# Mutating a minibinder against a phasin domain-containing protein

The target is a phasin domain-containing protein from sulfur-oxidizing symbionts.

Target sequence: MNTQWIELTNKMTEDMYSAFKKLAETNVATMQDLVEKQAEMVSSCVESAQDNAEKLSSVKDVKEAMSLQSEIVRSCGEKMVGNYKEVTALLKDAQEGISSLVEENVKTAEANVEKVTAAAKKKAA

Starting binder: LRRFLRRLFSRVFDANFDLMVRKFEKLFIRKLLNDDDDDDDARFPVRHLIRSARRLSRRFRRRARA

Predicted starting complex, target first:
Amino acid sequence: MNTQWIELTNKMTEDMYSAFKKLAETNVATMQDLVEKQAEMVSSCVESAQDNAEKLSSVKDVKEAMSLQSEIVRSCGEKMVGNYKEVTALLKDAQEGISSLVEENVKTAEANVEKVTAAAKKKAA
Amino acid sequence: LRRFLRRLFSRVFDANFDLMVRKFEKLFIRKLLNDDDDDDDARFPVRHLIRSARRLSRRFRRRARA
């Protein structure tokens, strides 16, 4: 078996392992950021609901109570829309970073293949 | 909430692994089989490398989902 091909296979396997590992780490980090953003949005809505429960206990007019409940729904709805926009932007930025990672690793693998292929040609000739 | 994140994460995650596998496959075929050399001795390393890339993709997909 050609020693150059064995060395190329081992080197490229190591580089592929490292690339797939880094991709998995990046995806896990993105998931952690997403969980944090969702937890922040939920906490904000829970705090608003608790504050408004205190206000509702002092409201005697049905019309005023309905107005207060509508404001709570609107406020949490705005927080949910804002959170959705942040999540979408985060995913878009993560995808662009992953695309760069893929391109960098493919370029490195290409350079290694060219070096070994050129060396094999000289020996075979 | 967690179901939404899991579904979204699964879609993005799988797509990124498929992309990387496809990029490595194209590189191996283009550079090792379609180079000026037309070297049949390269077929075994190329098939091994493609199989390894697919195996690594499946391995890290399973690991990340756990």

All structures and binding changes here come from a computational model that judges predicted interfaces, and none is measured.

## Round 1: F24Y

Problem: The first parent is the starting binder, whose F24, in helix 1, lies against the target's M16 and F20. What does adding a hydroxyl do?

Solution: F24Y ranks higher and becomes the parent. Tyrosine keeps both partners, and the binder's A64 now reaches the target's A24. The hydroxyl shows no hydrogen bond at this stage, so the contacts do not clearly explain the gain.

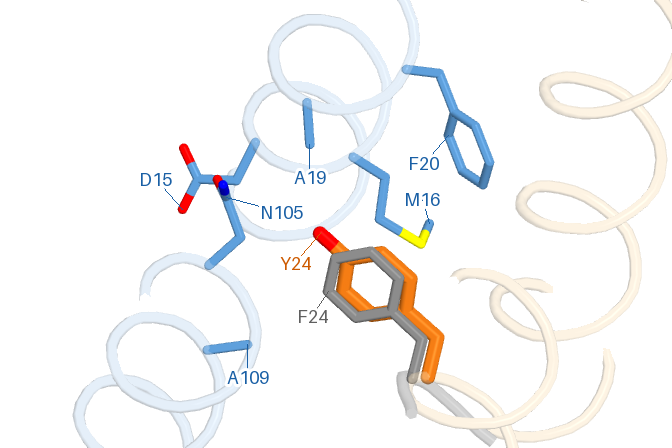
F24Y near the target's M16 and F20, with the old side chain gray, the new one orange and target residues blue. In every panel, a dashed line is a polar contact in that particular model; some don't hold up in repeat predictions, and the text doesn't count them.

## Round 2: M20F

Problem: In helix 1, the binder's M20 sits among the target's A19, F20, L23, L101 and V102. How does phenylalanine fare there?

Solution: M20F is predicted to diminish binding sharply, and the model cannot place the binder reliably. Both residues are hydrophobic, but flexible methionine can probably thread between neighbors that a rigid ring would hit.

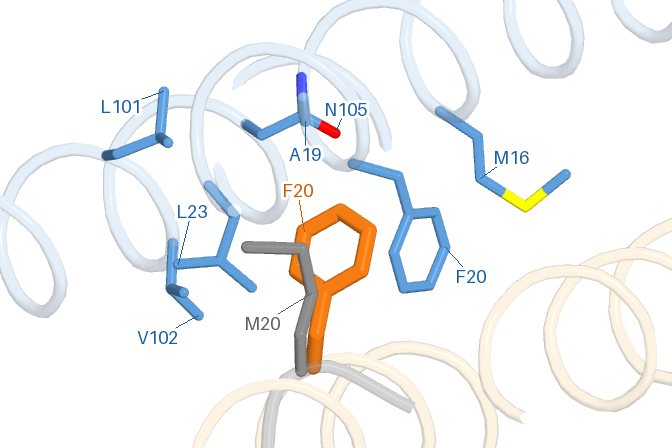
M20F amid the target's A19, F20, L23, L101 and V102.

## Round 3: L49W

Problem: The binder's L49, in helix 2, touches the target's T9 and M12. What happens with tryptophan?

Solution: The calculation strongly disfavors L49W and yields no trustworthy complex. The bulky indole plausibly needs more room than this stretch of target helix leaves.

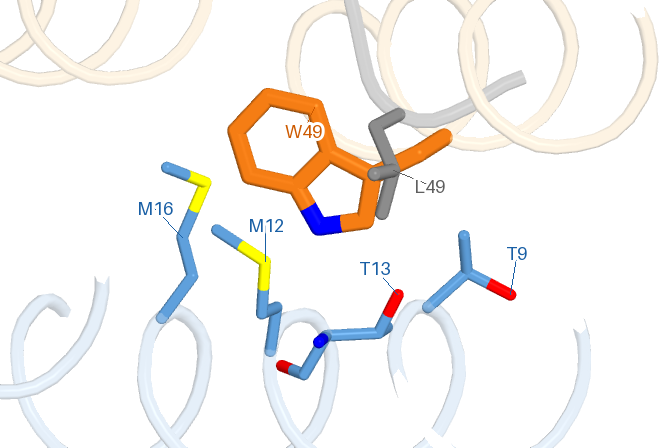
L49W beside the target's T9, M12, T13 and M16.

## Round 4: D36E

Problem: D36 lies in the binder's loop and has no lasting contact with the target. Does a longer acid matter?

Solution: D36E ranks about level, so the parent stays. Glutamate also finds no partner, as might be expected when the same charge remains away from the interface. The binder's L32 loses touch with the target's W5 at no evident cost.

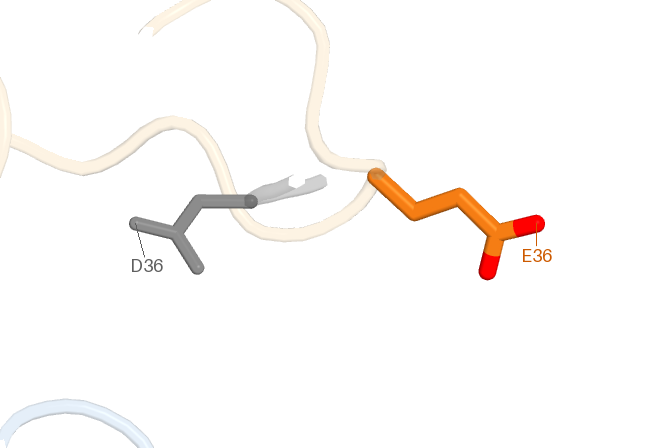
D36E, with the old binder laid onto the new pose and no target residue near enough to draw.

## Round 5: P45Q

Problem: The binder's P45, early in helix 2, rests on the target's W5. What does polar glutamine bring?

Solution: Predicted binding hardly moves, and P45Q is not kept. Glutamine retains W5 and hydrogen bonds to the target's T9, while the binder's H48 and A64 lose the target's T9 and A24, respectively. These changes may cancel, and an exposed hydrogen bond often earns little because water competes for it.

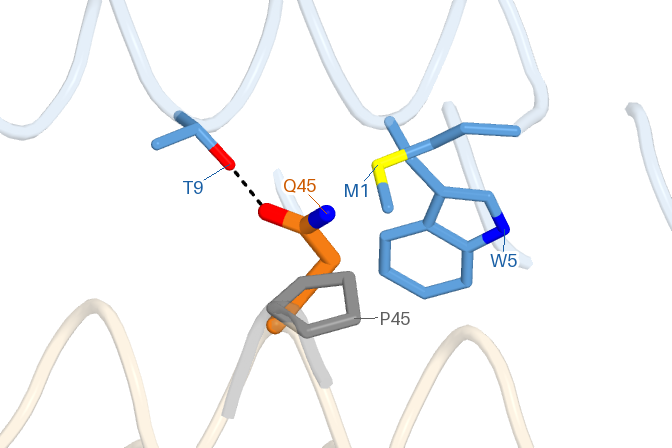
P45Q near the target's M1, W5 and T9.

## Round 6: P45V/S57A

Problem: In the binder's helix 2, P45 meets the target's W5 and S57 meets the target's F20. What follows from making them valine and alanine?

Solution: The pair is expected to enhance affinity and is carried forward. Both partners are retained, and the binder's L5 and D41 gain the target's V35 and M1, respectively. Small nonpolar groups may suit these aromatic neighbors, or the helix may be steadier, but neither mutation can be credited alone.

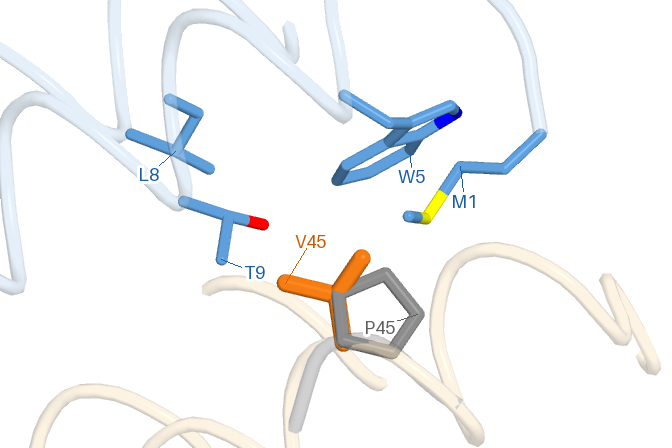
P45V, one of the pair, near the target's M1, W5, L8 and T9.

## Round 7: D41E/R63Q

Problem: In helix 2, the binder's D41 contacts the target's M1 and W5, while its R63 only grazes the target's Y17. How does the calculation treat glutamate and glutamine there?

Solution: It is essentially indifferent, and the parent stands. E41 keeps W5 but not M1, and Q63 has no regular partner. The lost contacts are probably peripheral.

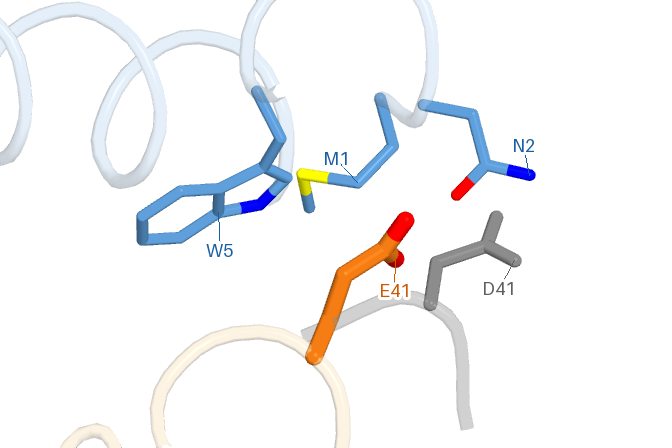
D41E beside the target's M1, N2 and W5.

## Round 8: H48R/A57Y

Problem: The binder's H48 just brushes the target's T9, and its A57 faces the target's F20. What comes of enlarging both helix 2 residues?

Solution: This variant ranks far lower. R48 contacts T9 and Y57 still meets F20, but helix 1 shifts: the binder's M20 loses the target's L101, and its L27 trades the target's A109 and E110 for V106. Tyrosine may wedge the helices apart, though arginine could also be responsible.

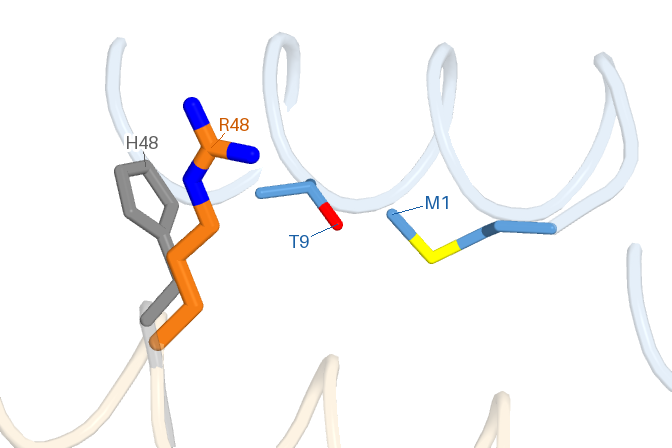
H48R near the target's M1 and T9.

## Round 9: Y24V

Problem: The binder's Y24 covers the target's M16 and F20. What if valine replaces it?

Solution: Y24V is expected to reduce affinity greatly, and no dependable pose emerges. Since phenylalanine and tyrosine both fit here, the site likely needs a ring's reach and surface. Short, branched valine would leave a gap.

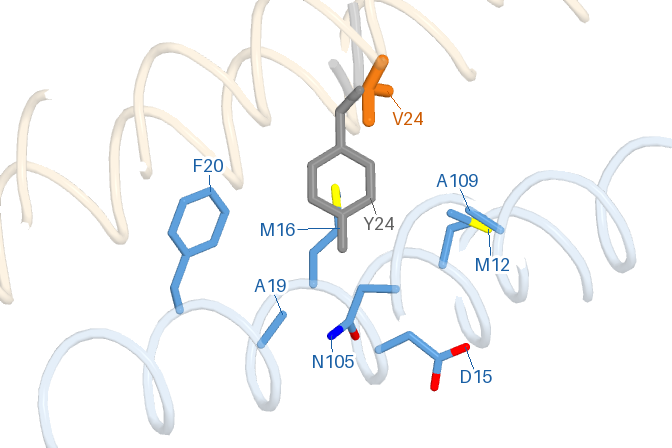
Y24V, laid onto the parent's pose, near the target's M12, M16, F20 and N105.

## Round 10: F28S

Problem: One turn further along helix 1, the binder's F28 leans on the target's M12 and M16. How does serine compare?

Solution: F28S is heavily disfavored by the calculation. Serine holds neither methionine, and losses elsewhere include the contact between the binder's Y24 and the target's F20. Helix 2 gains contacts, among them a hydrogen bond from the binder's H48 to the target's T13, but these apparently cannot replace a buried ring.

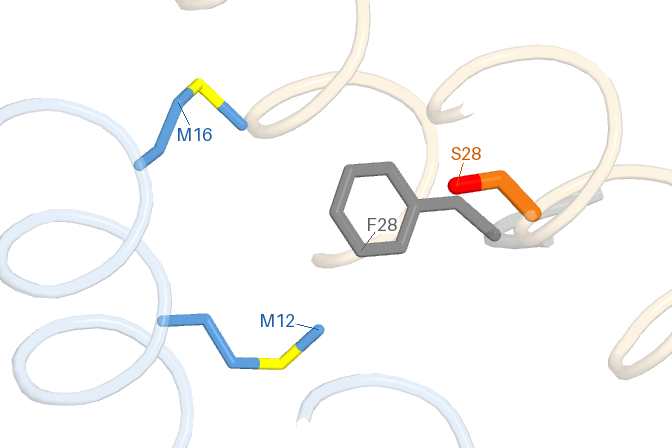
F28S opposite the target's M12 and M16.

## Round 11: N16S

Problem: The binder's N16, in helix 1, adjoins the target's L23 and I98. What does serine do here?

Solution: N16S leaves predicted affinity about the same and is set aside. Serine keeps both neighbors and hydrogen bonds to the target's N27, while the binder's L5 and M20 lose the target's V35 and L101, respectively. A small polar residue seems sufficient.

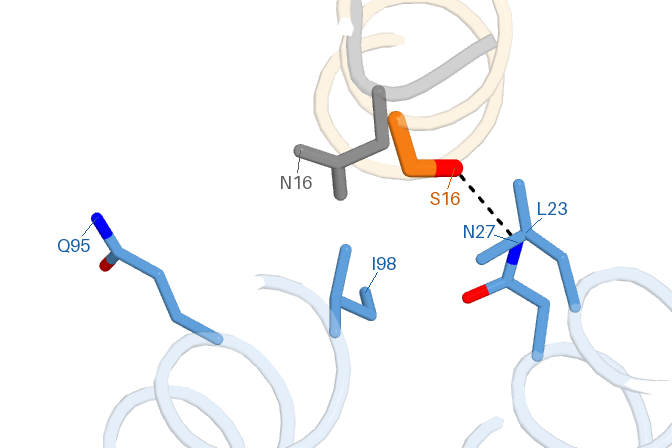
N16S among the target's L23, N27, Q95 and I98.

## Round 12: N16H/F60M

Problem: The binder's N16 borders the target's L23 and I98, and its F60, in helix 2, spans the target's Y17, F20, K21 and A24. What is the effect of histidine and methionine together?

Solution: Predicted binding falls steeply. H16 keeps its neighbors and hydrogen bonds to the target's N27, whereas M60 loses A24, and contacts with the target's M1, V35 and L101 also lapse. Removing a ring from beside two target aromatics is a plausible cause, but crowding by histidine cannot be excluded.

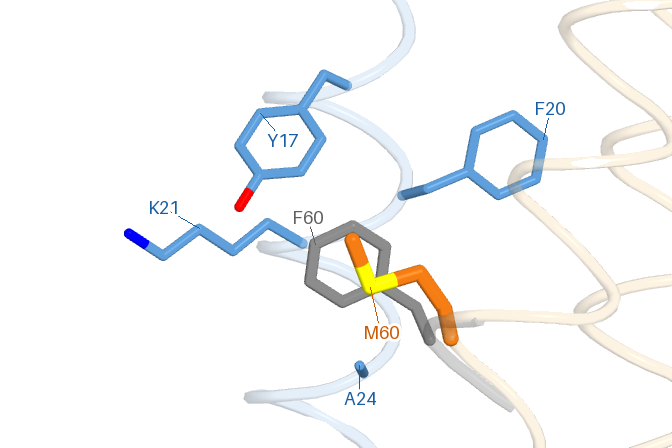
F60M against the target's Y17, F20, K21 and A24.

## Round 13: L27F

Problem: In helix 1, the binder's L27 touches the target's A109 and E110. What does phenylalanine change?

Solution: L27F ranks lower than the parent. The ring keeps both partners and adds the target's M12 and V106, yet the target's V35 and L101 lose contacts further away. Extra bulk may improve local packing while nudging the whole helix out of place.

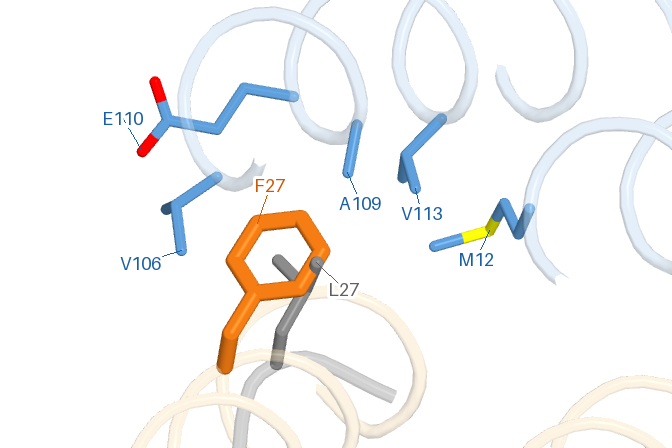
L27F among the target's M12, V106, A109, E110 and V113.

## Round 14: F17I

Problem: The binder's F17, in helix 1, lies over the target's F20, L23 and A24. How does isoleucine perform?

Solution: The calculation sees little difference, so F17 stays. Isoleucine keeps F20 and L23 but not A24. Other contacts come and go, with the binder's F13 gaining the target's L23. Hydrophobic character seems to matter more here than aromaticity.

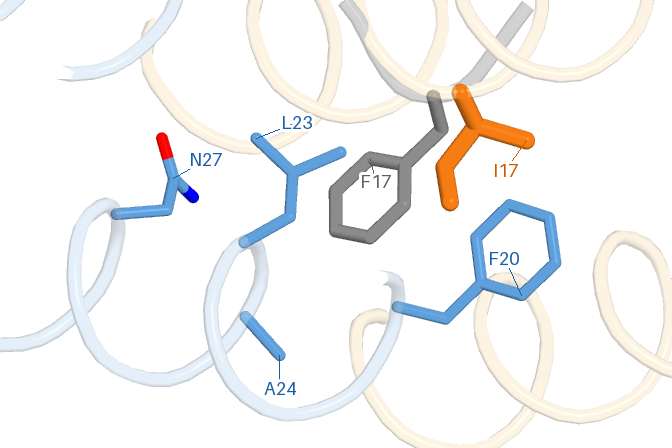
F17I beside the target's F20, L23, A24 and N27.

## Round 15: L27K/D41F

Problem: The binder's L27 contacts the target's A109 and E110, and its D41 contacts the target's M1 and W5. What results from lysine and phenylalanine at these sites?

Solution: The combination is predicted to diminish binding severely, and the binder's placement becomes uncertain. Although lysine could in principle pair with E110, its charge may end up partly buried, or the new ring may crowd W5. The two effects cannot be separated.

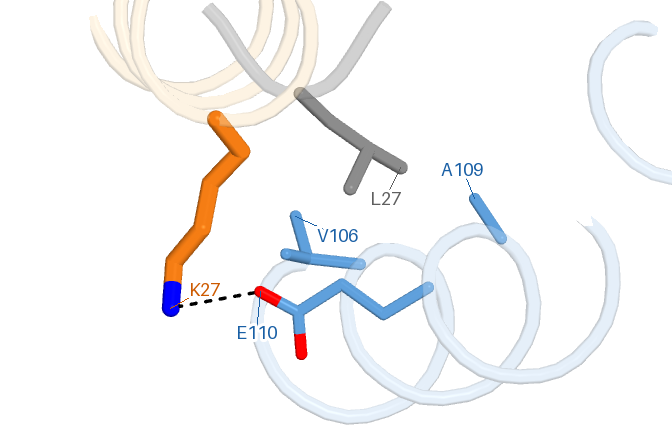
L27K near the target's V106, A109 and E110.

## Round 16: A42L

Problem: Near the start of helix 2, the binder's A42 touches the target's W5. What does leucine do in its place?

Solution: A42L is favored by the calculation and becomes the parent. Leucine reaches both W5 and the target's V113, probably filling space between two target helices. The binder's L1 gains the target's V42, and its F9 gains the target's V35 and Q38. The improvement comes despite the binder's L27 leaving the target's A109 and E110, and its K31 losing a salt bridge to E110.

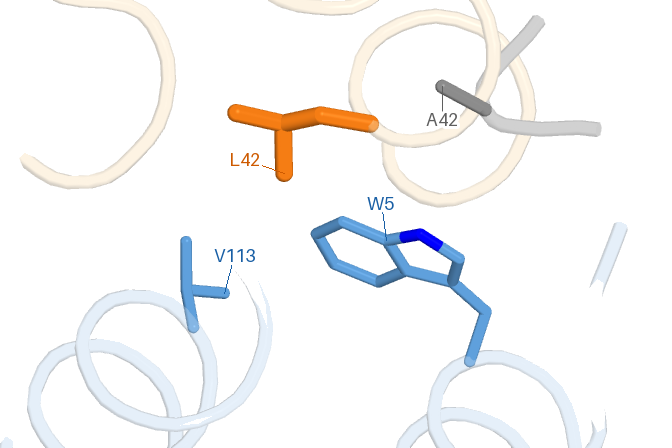
A42L with the target's W5 and V113.

## The resulting design and the target's preferences

The best design carries F24Y/A42L/P45V/S57A. It ranks far higher than the start, with a confidently predicted interface.

Final binder: LRRFLRRLFSRVFDANFDLMVRKYEKLFIRKLLNDDDDDDDLRFVVRHLIRSARRLARRFRRRARA

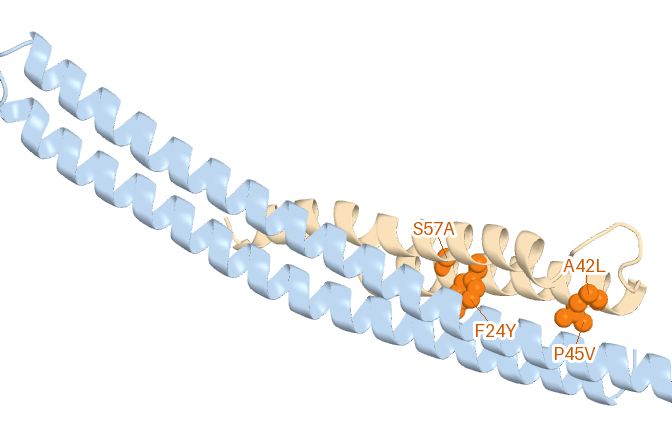
The final complex, with the target pale blue, the binder pale orange and side chains that differ from the start as orange spheres.

The predictions favor a closely fitted hydrophobic face over the target's M12, M16, F20 and L23. On the binder, that means flexible methionine at 20, an aromatic ring at 28, and tyrosine at 24, which in the final model also hydrogen bonds to the target's N105. Leucine is preferred to larger rings at 27 and 49, and to alanine at 42, where it joins the target's W5 and V113.

Paired mutations give weaker support for valine at binder position 45, alanine at 57 and phenylalanine at 60. Position 17 accepts either hydrophobic residue tried, 16 accepts a small polar one, and 36, 41 and 63 tolerate mild substitutions.

The calculation disfavors shrinking the rings at 24 and 28 or forcing rings into 20, 27 and 49. Added hydrogen bonds and contacts do not by themselves raise predicted affinity, so each side chain is best judged by how the whole interface settles around it.